Q: What chemical problem does this site pose for a binder?

A: The target, an XRE family transcriptional regulator from Adlercreutzia, presents small and hydrophobic side chains mixed with acidic ones, beside glycine-rich loops. A binder has to cover greasy surface without stranding charges or backbone polar groups. All structures and binding effects discussed here are inferred by computation, not observed.

Q: The target sequence is: MPRIGETGEFYRPVIDDAVLAYTAVHRINMDDFARDVMGMAPGTFSAKRRGLREFSLGETAKLARITGFSLDEAVCLGDGGAA

The starting design, a 94-residue helical minibinder, is: MKKKEIEKELKEFKKLKEEFKKLFKEYKRVAKETGAPEIVENAMRRFKRIKEMAKSGSLKKIKRAKAMLKALMKRLKFFIKAYKEKKEEEEEKQ

Predicted starting complex, target first:
């Protein structure tokens, strides 16, 4: 039975928008955000942003706290955004 | 009875759309100042999808489109606020 990562996939673009906004405001690049803010190898973070790997629940909660998105709002926007 | 509730919900959605358009003008300005044009394109894409959902005529979908638009507006407001706070912080250090 194939594994479905629908929650991560359908709201992942909302997370990505929040990360892009954070890095723009704080004038850091994505590799620096991955290493210094998330404590994650840039390649790993890139794979997760692209949807090749999923963010864990803990990673998602950390992203929400740091970048100021609400998980409820991310689910709301992502649920209507599937293409 | 259903038609009347649908008309009420659409009127409220239209008000939110006008508020969004004003907010989006500020969002675009701030995004250009921070060098992040992709977040503008993403927000507009989401807004267009929200509008299409509201056009369905379904009461359930109109209410959902309202909730989605409120959520999108909160995200735009958060970004604008974060930018203004960072800018104020930088000016205090000069």
């Amino acid at each position: 039975m194939p594994r479905i990562g629908e929650t991560g996939e359908f709201y992942r673009p909302v997370i990505d928008d929040a990360v892009l906004a954070y890095t723009a405001v704080h004038r850091i690049n994505m590799d620096d955000f991955a290493r210094d803010v998330m404590g994650m190898a840039p390649g790993t973070f890139s794979a997760k942003r692209r949807g090749l790997r999923e963010f864990s629940l803990g990673e998602t909660a950390k992203l929400a706290r740091i970048t100021g998105f609400s998980l409820d709002e991310a689910v709301c926007l992502g649920d209507g955004g599937a293409a | 009875m259903k038609k009347k509730e649908i008309e009420k919900e659409l009127k409220e959605f239209k008000k939110l759309k006008e508020e969004f358009k004003k907010l989006f003008k500020e969002y675009k300005r701030v995004a250009k100042e921070t060098g992040a044009p992709e977040i503008v394109e993403n927000a507009m894409r989401r807004f267009k999808r929200i509008k299409e959902m509201a056009k369905s005529g379904s009461l359930k979908k109109i209410k959902r489109a309202k909730a989605m638009l409120k959520a999108l507006m909160k995200r735009l407001k958060f970004f604008i606020k974060a930018y203004k706070e960072k800018k104020e912080e930088e000016e205090e250090k000069q």

Mutations are always in the binder, and each variant is compared with the parent sequence, the best so far. What does F79V do?

A: F79, on helix 3, lies against target A21 and V25. Shrinking it is predicted to boost binding, and V79 enters the parent sequence. Valine keeps A21 while binder Y83 takes up V25, so a smaller side chain may let the helix settle better.

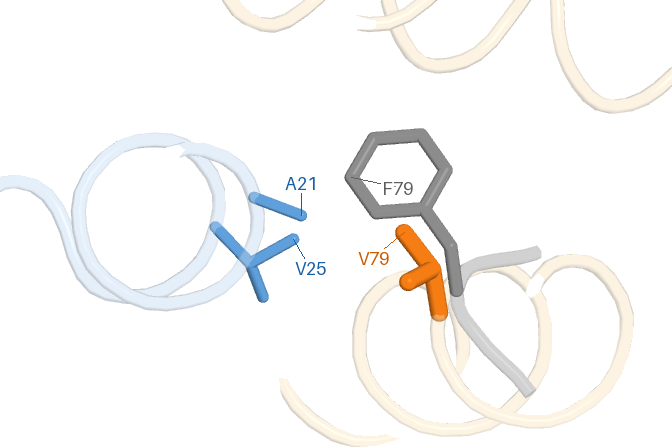
F79V beside target A21 and V25, with the old side chain gray, the new one orange and target residues blue. Here and below, any dashes link polar atoms that lie close in one sampled model; a bond that most other predictions lack is treated as absent in the text.

Q: What about N42V, R46Y, M68F and V79L together?

A: N42 hydrogen-bonds to target D17, and R46 forms a salt bridge with it while touching P13 and V14. M68 meets target C76 and G80, and V79 meets A21. Predicted binding diminishes sharply, so the parent sequence stays. Y46, F68 and L79 all find partners, but the hydrogen bond from position 42 and the salt bridge vanish. Lost polar pairing or added bulk could be responsible.

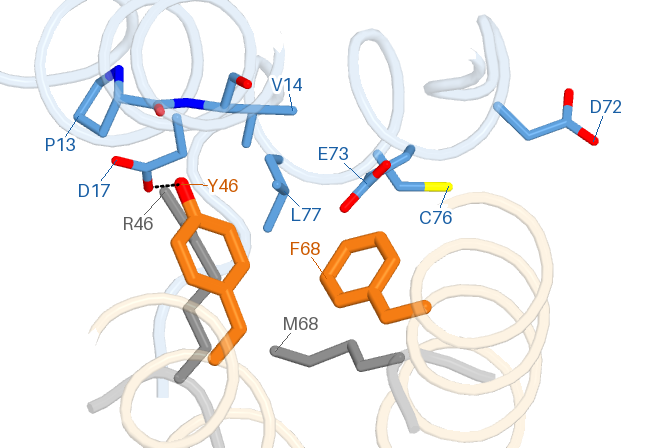
R46Y and M68F near target P13, V14, D17, E73, C76 and L77.

Q: And R64S, L72V and K86Y?

A: R64 pairs with target D79, L72 grazes L77, and K86 skims V25 and H26. The set is predicted to diminish binding greatly and is dropped. V72 rests against L77 and Y86 makes only faint contact. S64 leaves D79 with nothing in its place, a plausible but unisolated cost.

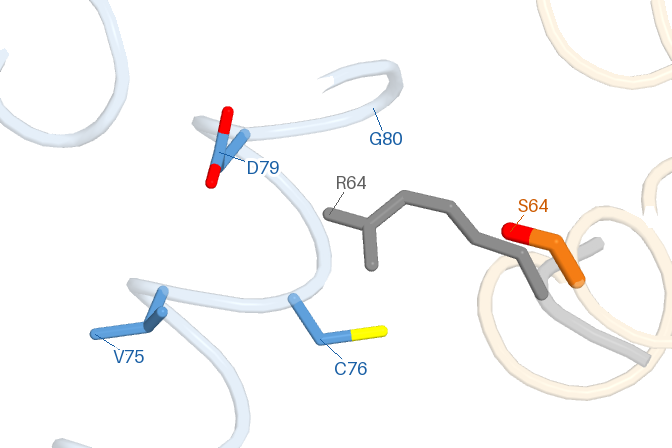
R64S near target C76, D79 and G80.

Q: What happens with M68Q alone?

A: M68 sits against target C76 and G80. Glutamine leaves predicted binding about the same and is not adopted. It touches target C76 and L77 and hydrogen-bonds to the C76 backbone, perhaps offsetting contacts lost by binder R46 and M53.

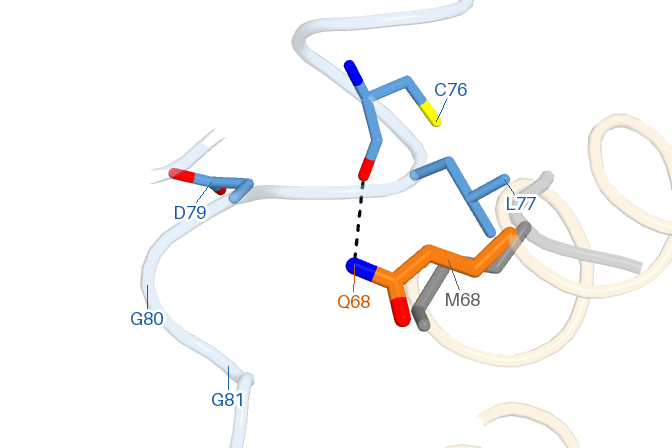
M68Q among target C76, L77, D79 and G80.

Q: How do E9H and A67K fare?

A: E9 has no lasting target partner, and A67 just brushes target C76. No real change in binding is predicted, so neither is kept. H9 remains uninvolved, while K67 leans on C76 and binder R75 loses a hydrogen bond to the target T67 backbone, possibly an even trade.

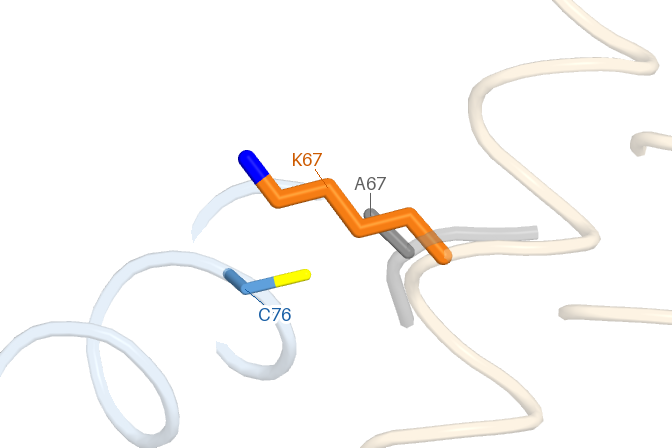
A67K beside target C76.

Q: What does K55A do?

A: K55, on helix 2, makes no sustained contact with the target. Binding is predicted to hold level, and the parent sequence stands. Alanine makes none either, which likely explains the indifference.

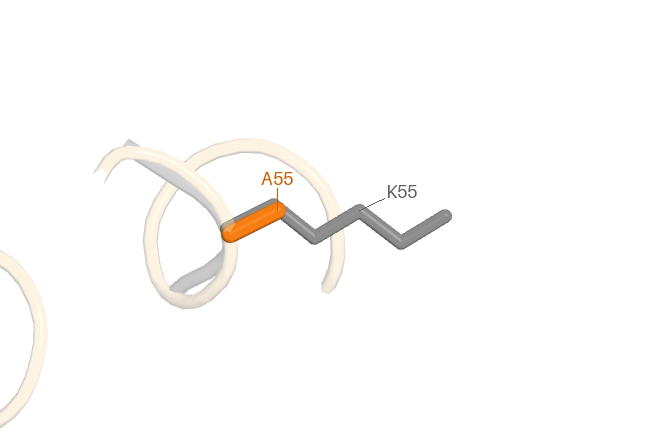
K55A, with no target residue close enough to draw.

Q: What about M68Q with R75L and F78N?

A: M68 touches target C76 and G80. R75 contacts target A18, F69 and the T67 backbone, and F78 covers T67 and G68. Predicted binding is essentially unchanged, and the set is left behind. Q68 hydrogen-bonds to the target backbone at C76 and D79, and N78 at G68. L75 retains only F69, so gains and losses may cancel.

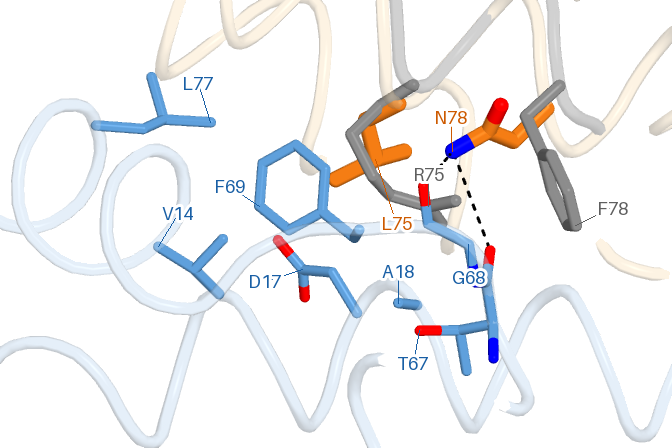
R75L and F78N near target A18, T67, G68 and F69.

Q: And M68Q and F78N with R64L?

A: Alongside those same M68 and F78 contacts, R64 has its salt bridge to target D79. This combination is predicted to boost binding, and all three mutations carry forward. L64 still lies against D79, Q68 hydrogen-bonds to the target backbone at C76, L77 and D79, and N78 bonds to that of G68. Amides suit exposed backbone, but the previous variant had both, so adding L64, retaining R75, or the two together probably matters.

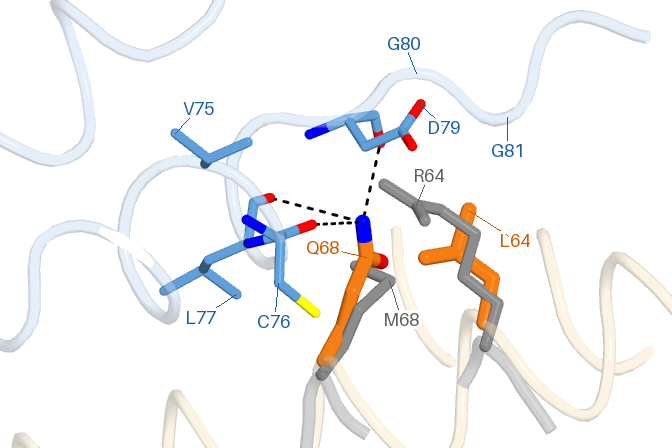
M68Q and R64L near target C76, L77, D79 and G80.

Q: What do R46L and A82M do?

A: R46 now rests on target L77, and A82 only just reaches V25. The pair is predicted to boost binding and joins the parent sequence. M82 spreads over target Y22, V25 and H26, plausibly covering surface that alanine cannot. L46 hardly meets L77, but binder R49 gains a hydrogen bond to that residue's backbone. Either mutation could contribute.

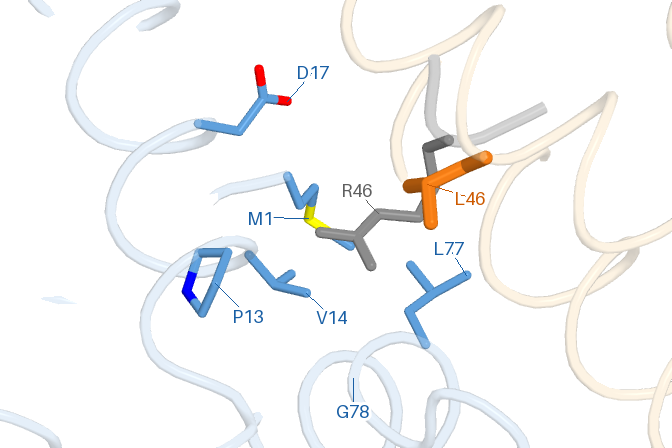
R46L near target V14, D17 and L77.

Q: How about E38N, R45Q, M82I and E90N?

A: E38 lightly touches target D17 and L20, and R45 grazes M1. M82 covers target Y22, V25 and H26, while E90 pairs with R27. A steep drop in binding is predicted, and none is retained. N38, Q45 and N90 all lack stable partners, and I82 misses H26. Losing the salt bridge and methionine's reach may both hurt.

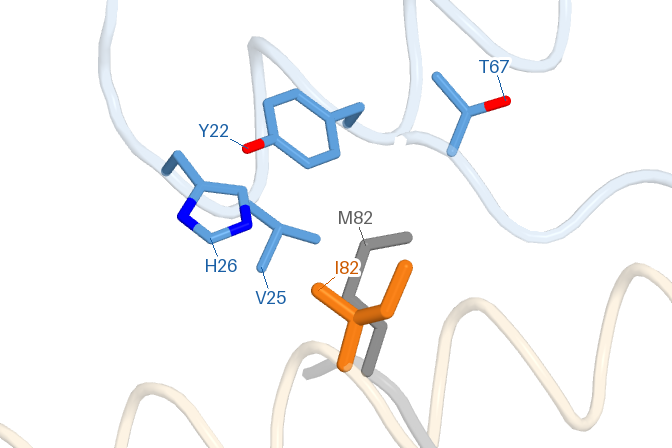
M82I near target Y22, V25 and H26.

Q: What comes of Q68R and M82E?

A: Q68 bonds to the target backbone at C76 and D79, and M82 lies across Y22, V25 and H26. The pair is predicted to diminish binding heavily and is discarded. R68 bonds to target C76 and G78, but binder R49 and N78 lose their backbone bonds. E82 makes only glancing contact, and its charge probably suits this largely hydrophobic patch poorly.

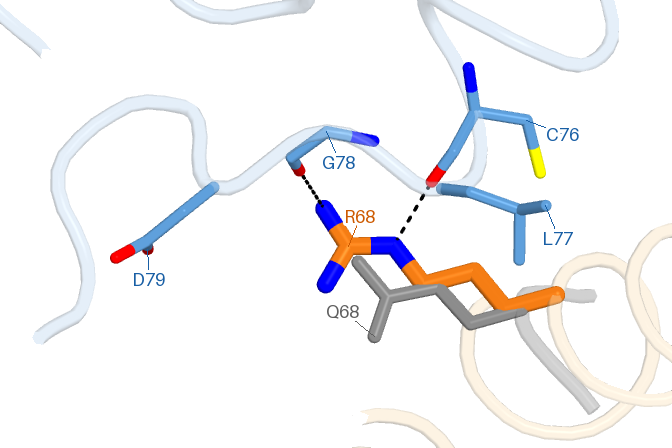
Q68R near target C76, L77, G78 and D79.

Q: And K86Q with E90D?

A: K86 rests against target V25, and E90 pairs with R27. Predicted binding scarcely moves, so the parent sequence is unaltered. Q86 trades its contact for a hydrogen bond to target H26, and D90 preserves the salt bridge, suggesting that either acid serves.

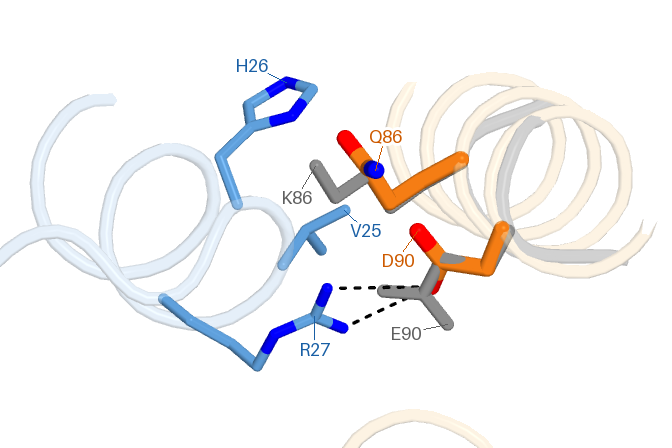
K86Q and E90D beside target V25, H26 and R27.

Q: What about R49W and R75K?

A: R49 hydrogen-bonds to the target L77 backbone, and R75 lies against A18. Together they are predicted to diminish binding severely and are set aside. K75 keeps A18 and adds a salt bridge to target D17. W49, however, only skims target G80 and G81, and binder Q68 loses its bond to D79, so a weaker hold on that end of the target may dominate.

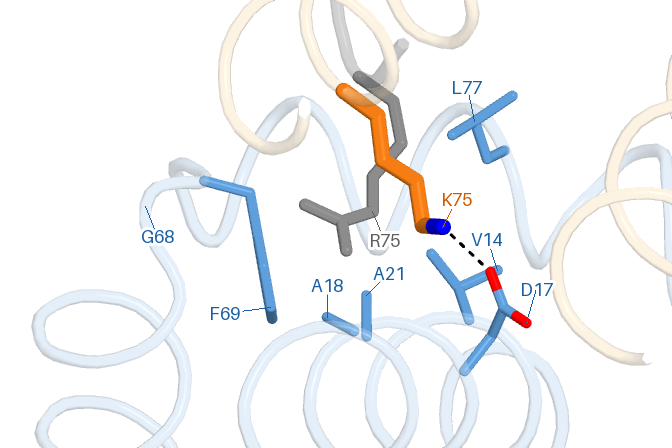
R75K near target D17, A18 and A21.

Q: How do Y27M and Y83W fare?

A: Binder Y27 brushes target D17, and Y83 sits on V25. Binding is predicted to diminish, and both tyrosines stay. M27 has no regular partner, while W83 still meets V25. These small contact changes do not clearly explain the loss.

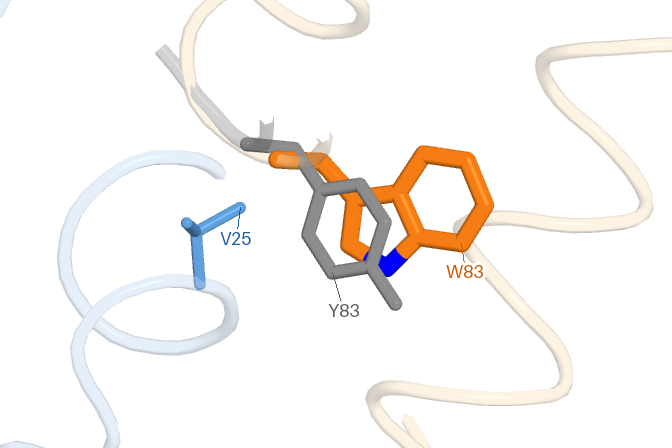
Y83W beside target V25.

Q: What do T34V, E38Q, M44E and E52A do?

A: T34 touches target A24 and V25, E38 grazes D17 and L20, and M44 and E52 have no consistent target contact. The prediction is a boost in binding, so all four are adopted. V34 keeps the same partners, Q38 settles against L20, and binder K61 gains a bond to the target G81 backbone. E44 and A52 stay uninvolved. A greasier position 34 and less negative charge near D17 may help, though neither is isolated.

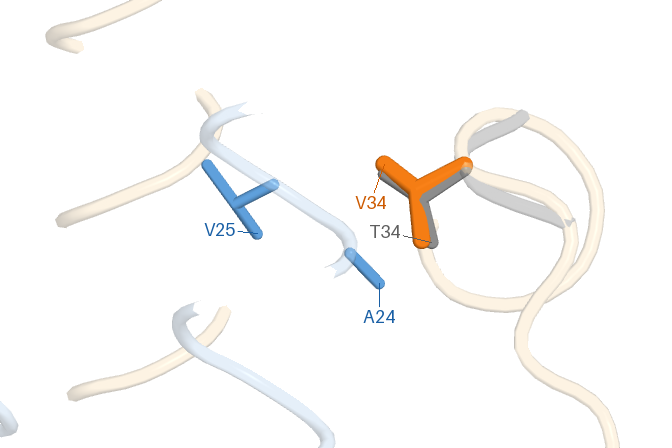
T34V against target A24 and V25.

Q: What about Y27R alone?

A: Binder Y27 has only slight contact with target D17. Arginine is predicted to diminish binding and is not kept. It forms a salt bridge with D17, but binder K61 loses its bond to G81. Since the methionine variant also fell back, tyrosine may help support the binder's own fold.

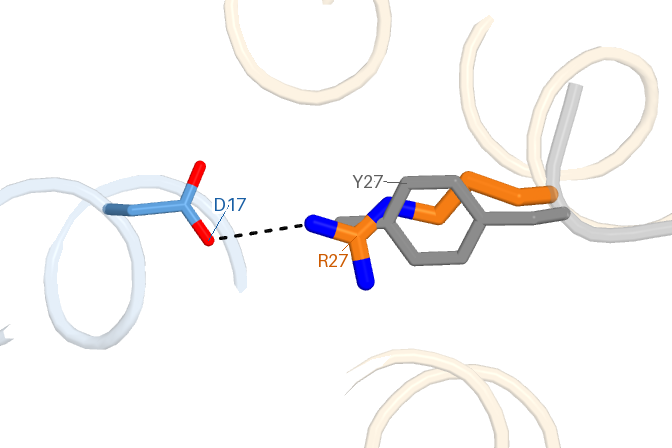
Y27R beside target D17.

Q: And R49L, Q68F, K74R and M82R?

A: R49 and Q68 bond to target backbone between C76 and D79, K74 pairs with E73, and M82 covers Y22 and V25. Predicted binding diminishes drastically, and the set is rejected. The modelled placement is too uncertain to describe new contacts. Removing backbone partners while putting a charge on a hydrophobic patch is a possible cause.

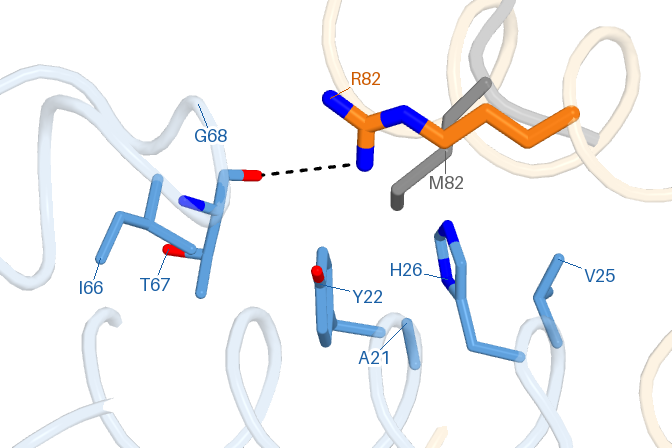
M82R near target Y22, V25 and H26.

Q: What does L72R do?

A: L72 makes marginal contact with target L77. The mutation is predicted to diminish binding, so leucine remains. R72 gains a salt bridge to target D17, but binder K61 and Q68 lose bonds to G81 and D79, and K86 leaves H26. Reaching D17 may shift the binder at the expense of other contacts.

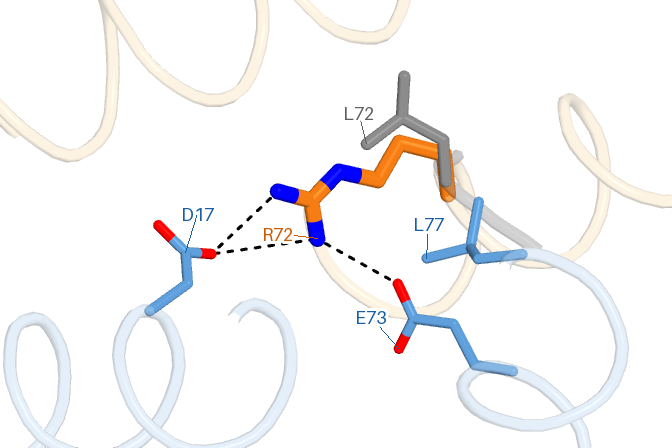
L72R near target D17, E73 and L77.

Q: How about V34T, K74R and R75I?

A: V34 meets target A24 and V25, K74 pairs with E73, and R75 rests on A18. The trio is predicted to diminish binding greatly and is not carried forward. T34 and R74 keep their partners, but I75 leaves A18, and binder Q38 and I39 lose L20. Branched isoleucine may fit poorly, though it shares the variant with other changes.

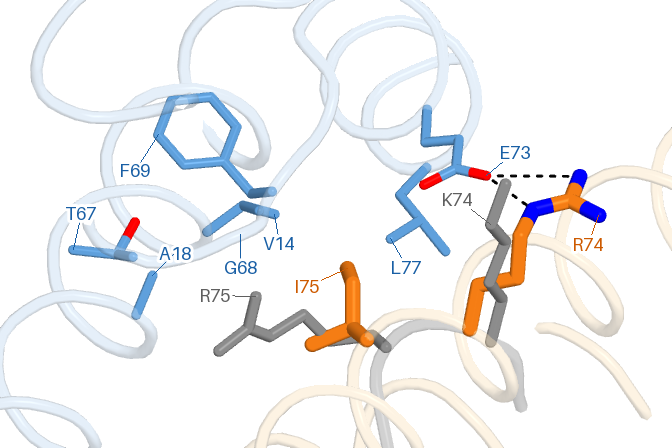
R75I and K74R near target V14, A18, E73 and L77.

Q: Which design is best overall?

A: The one combining T34V, E38Q, M44E, R46L, E52A, R64L, M68Q, F78N, F79V and A82M. It is predicted to bind far better than the start, with a confidently modelled interface.

Its sequence is: MKKKEIEKELKEFKKLKEEFKKLFKEYKRVAKEVGAPQIVENAERLFKRIKAMAKSGSLKKIKLAKAQLKALMKRLKNVIKMYKEKKEEEEEKQ

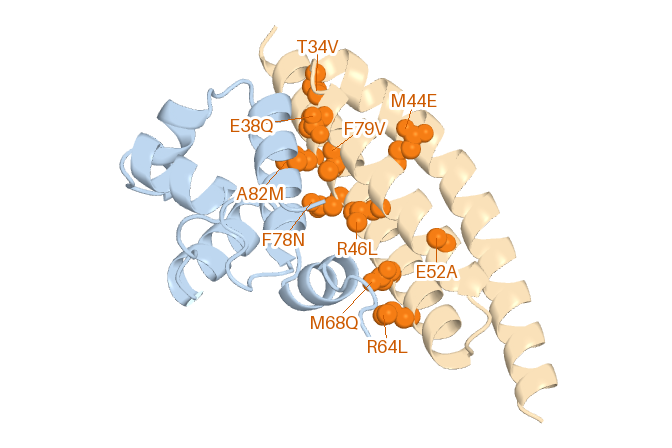
The final complex, with the target pale blue, the binder pale orange and side chains that differ from the start as orange spheres.

Q: What does this target want from a binder?

A: The predictions favor hydrophobic cover for the target helix running from L20 to V25: compact V34 and V79, I39, and long, flexible M82. They favor hydrogen-bond donors facing target backbone, with binder R49, K61 and Q68 along the stretch from C76 to G81, and N78 at G68. Binder N42 meets target D17, R75 rests on A18, K74 pairs with E73, and an acid at position 90 pairs with R27.

They argue against extra salt bridges to target D17, since arginine at binder position 27 or 72 gains one and gives up other contacts. Variants with a charge at position 82, or without R49, also fare poorly in the predictions, though that evidence comes only from combined mutations.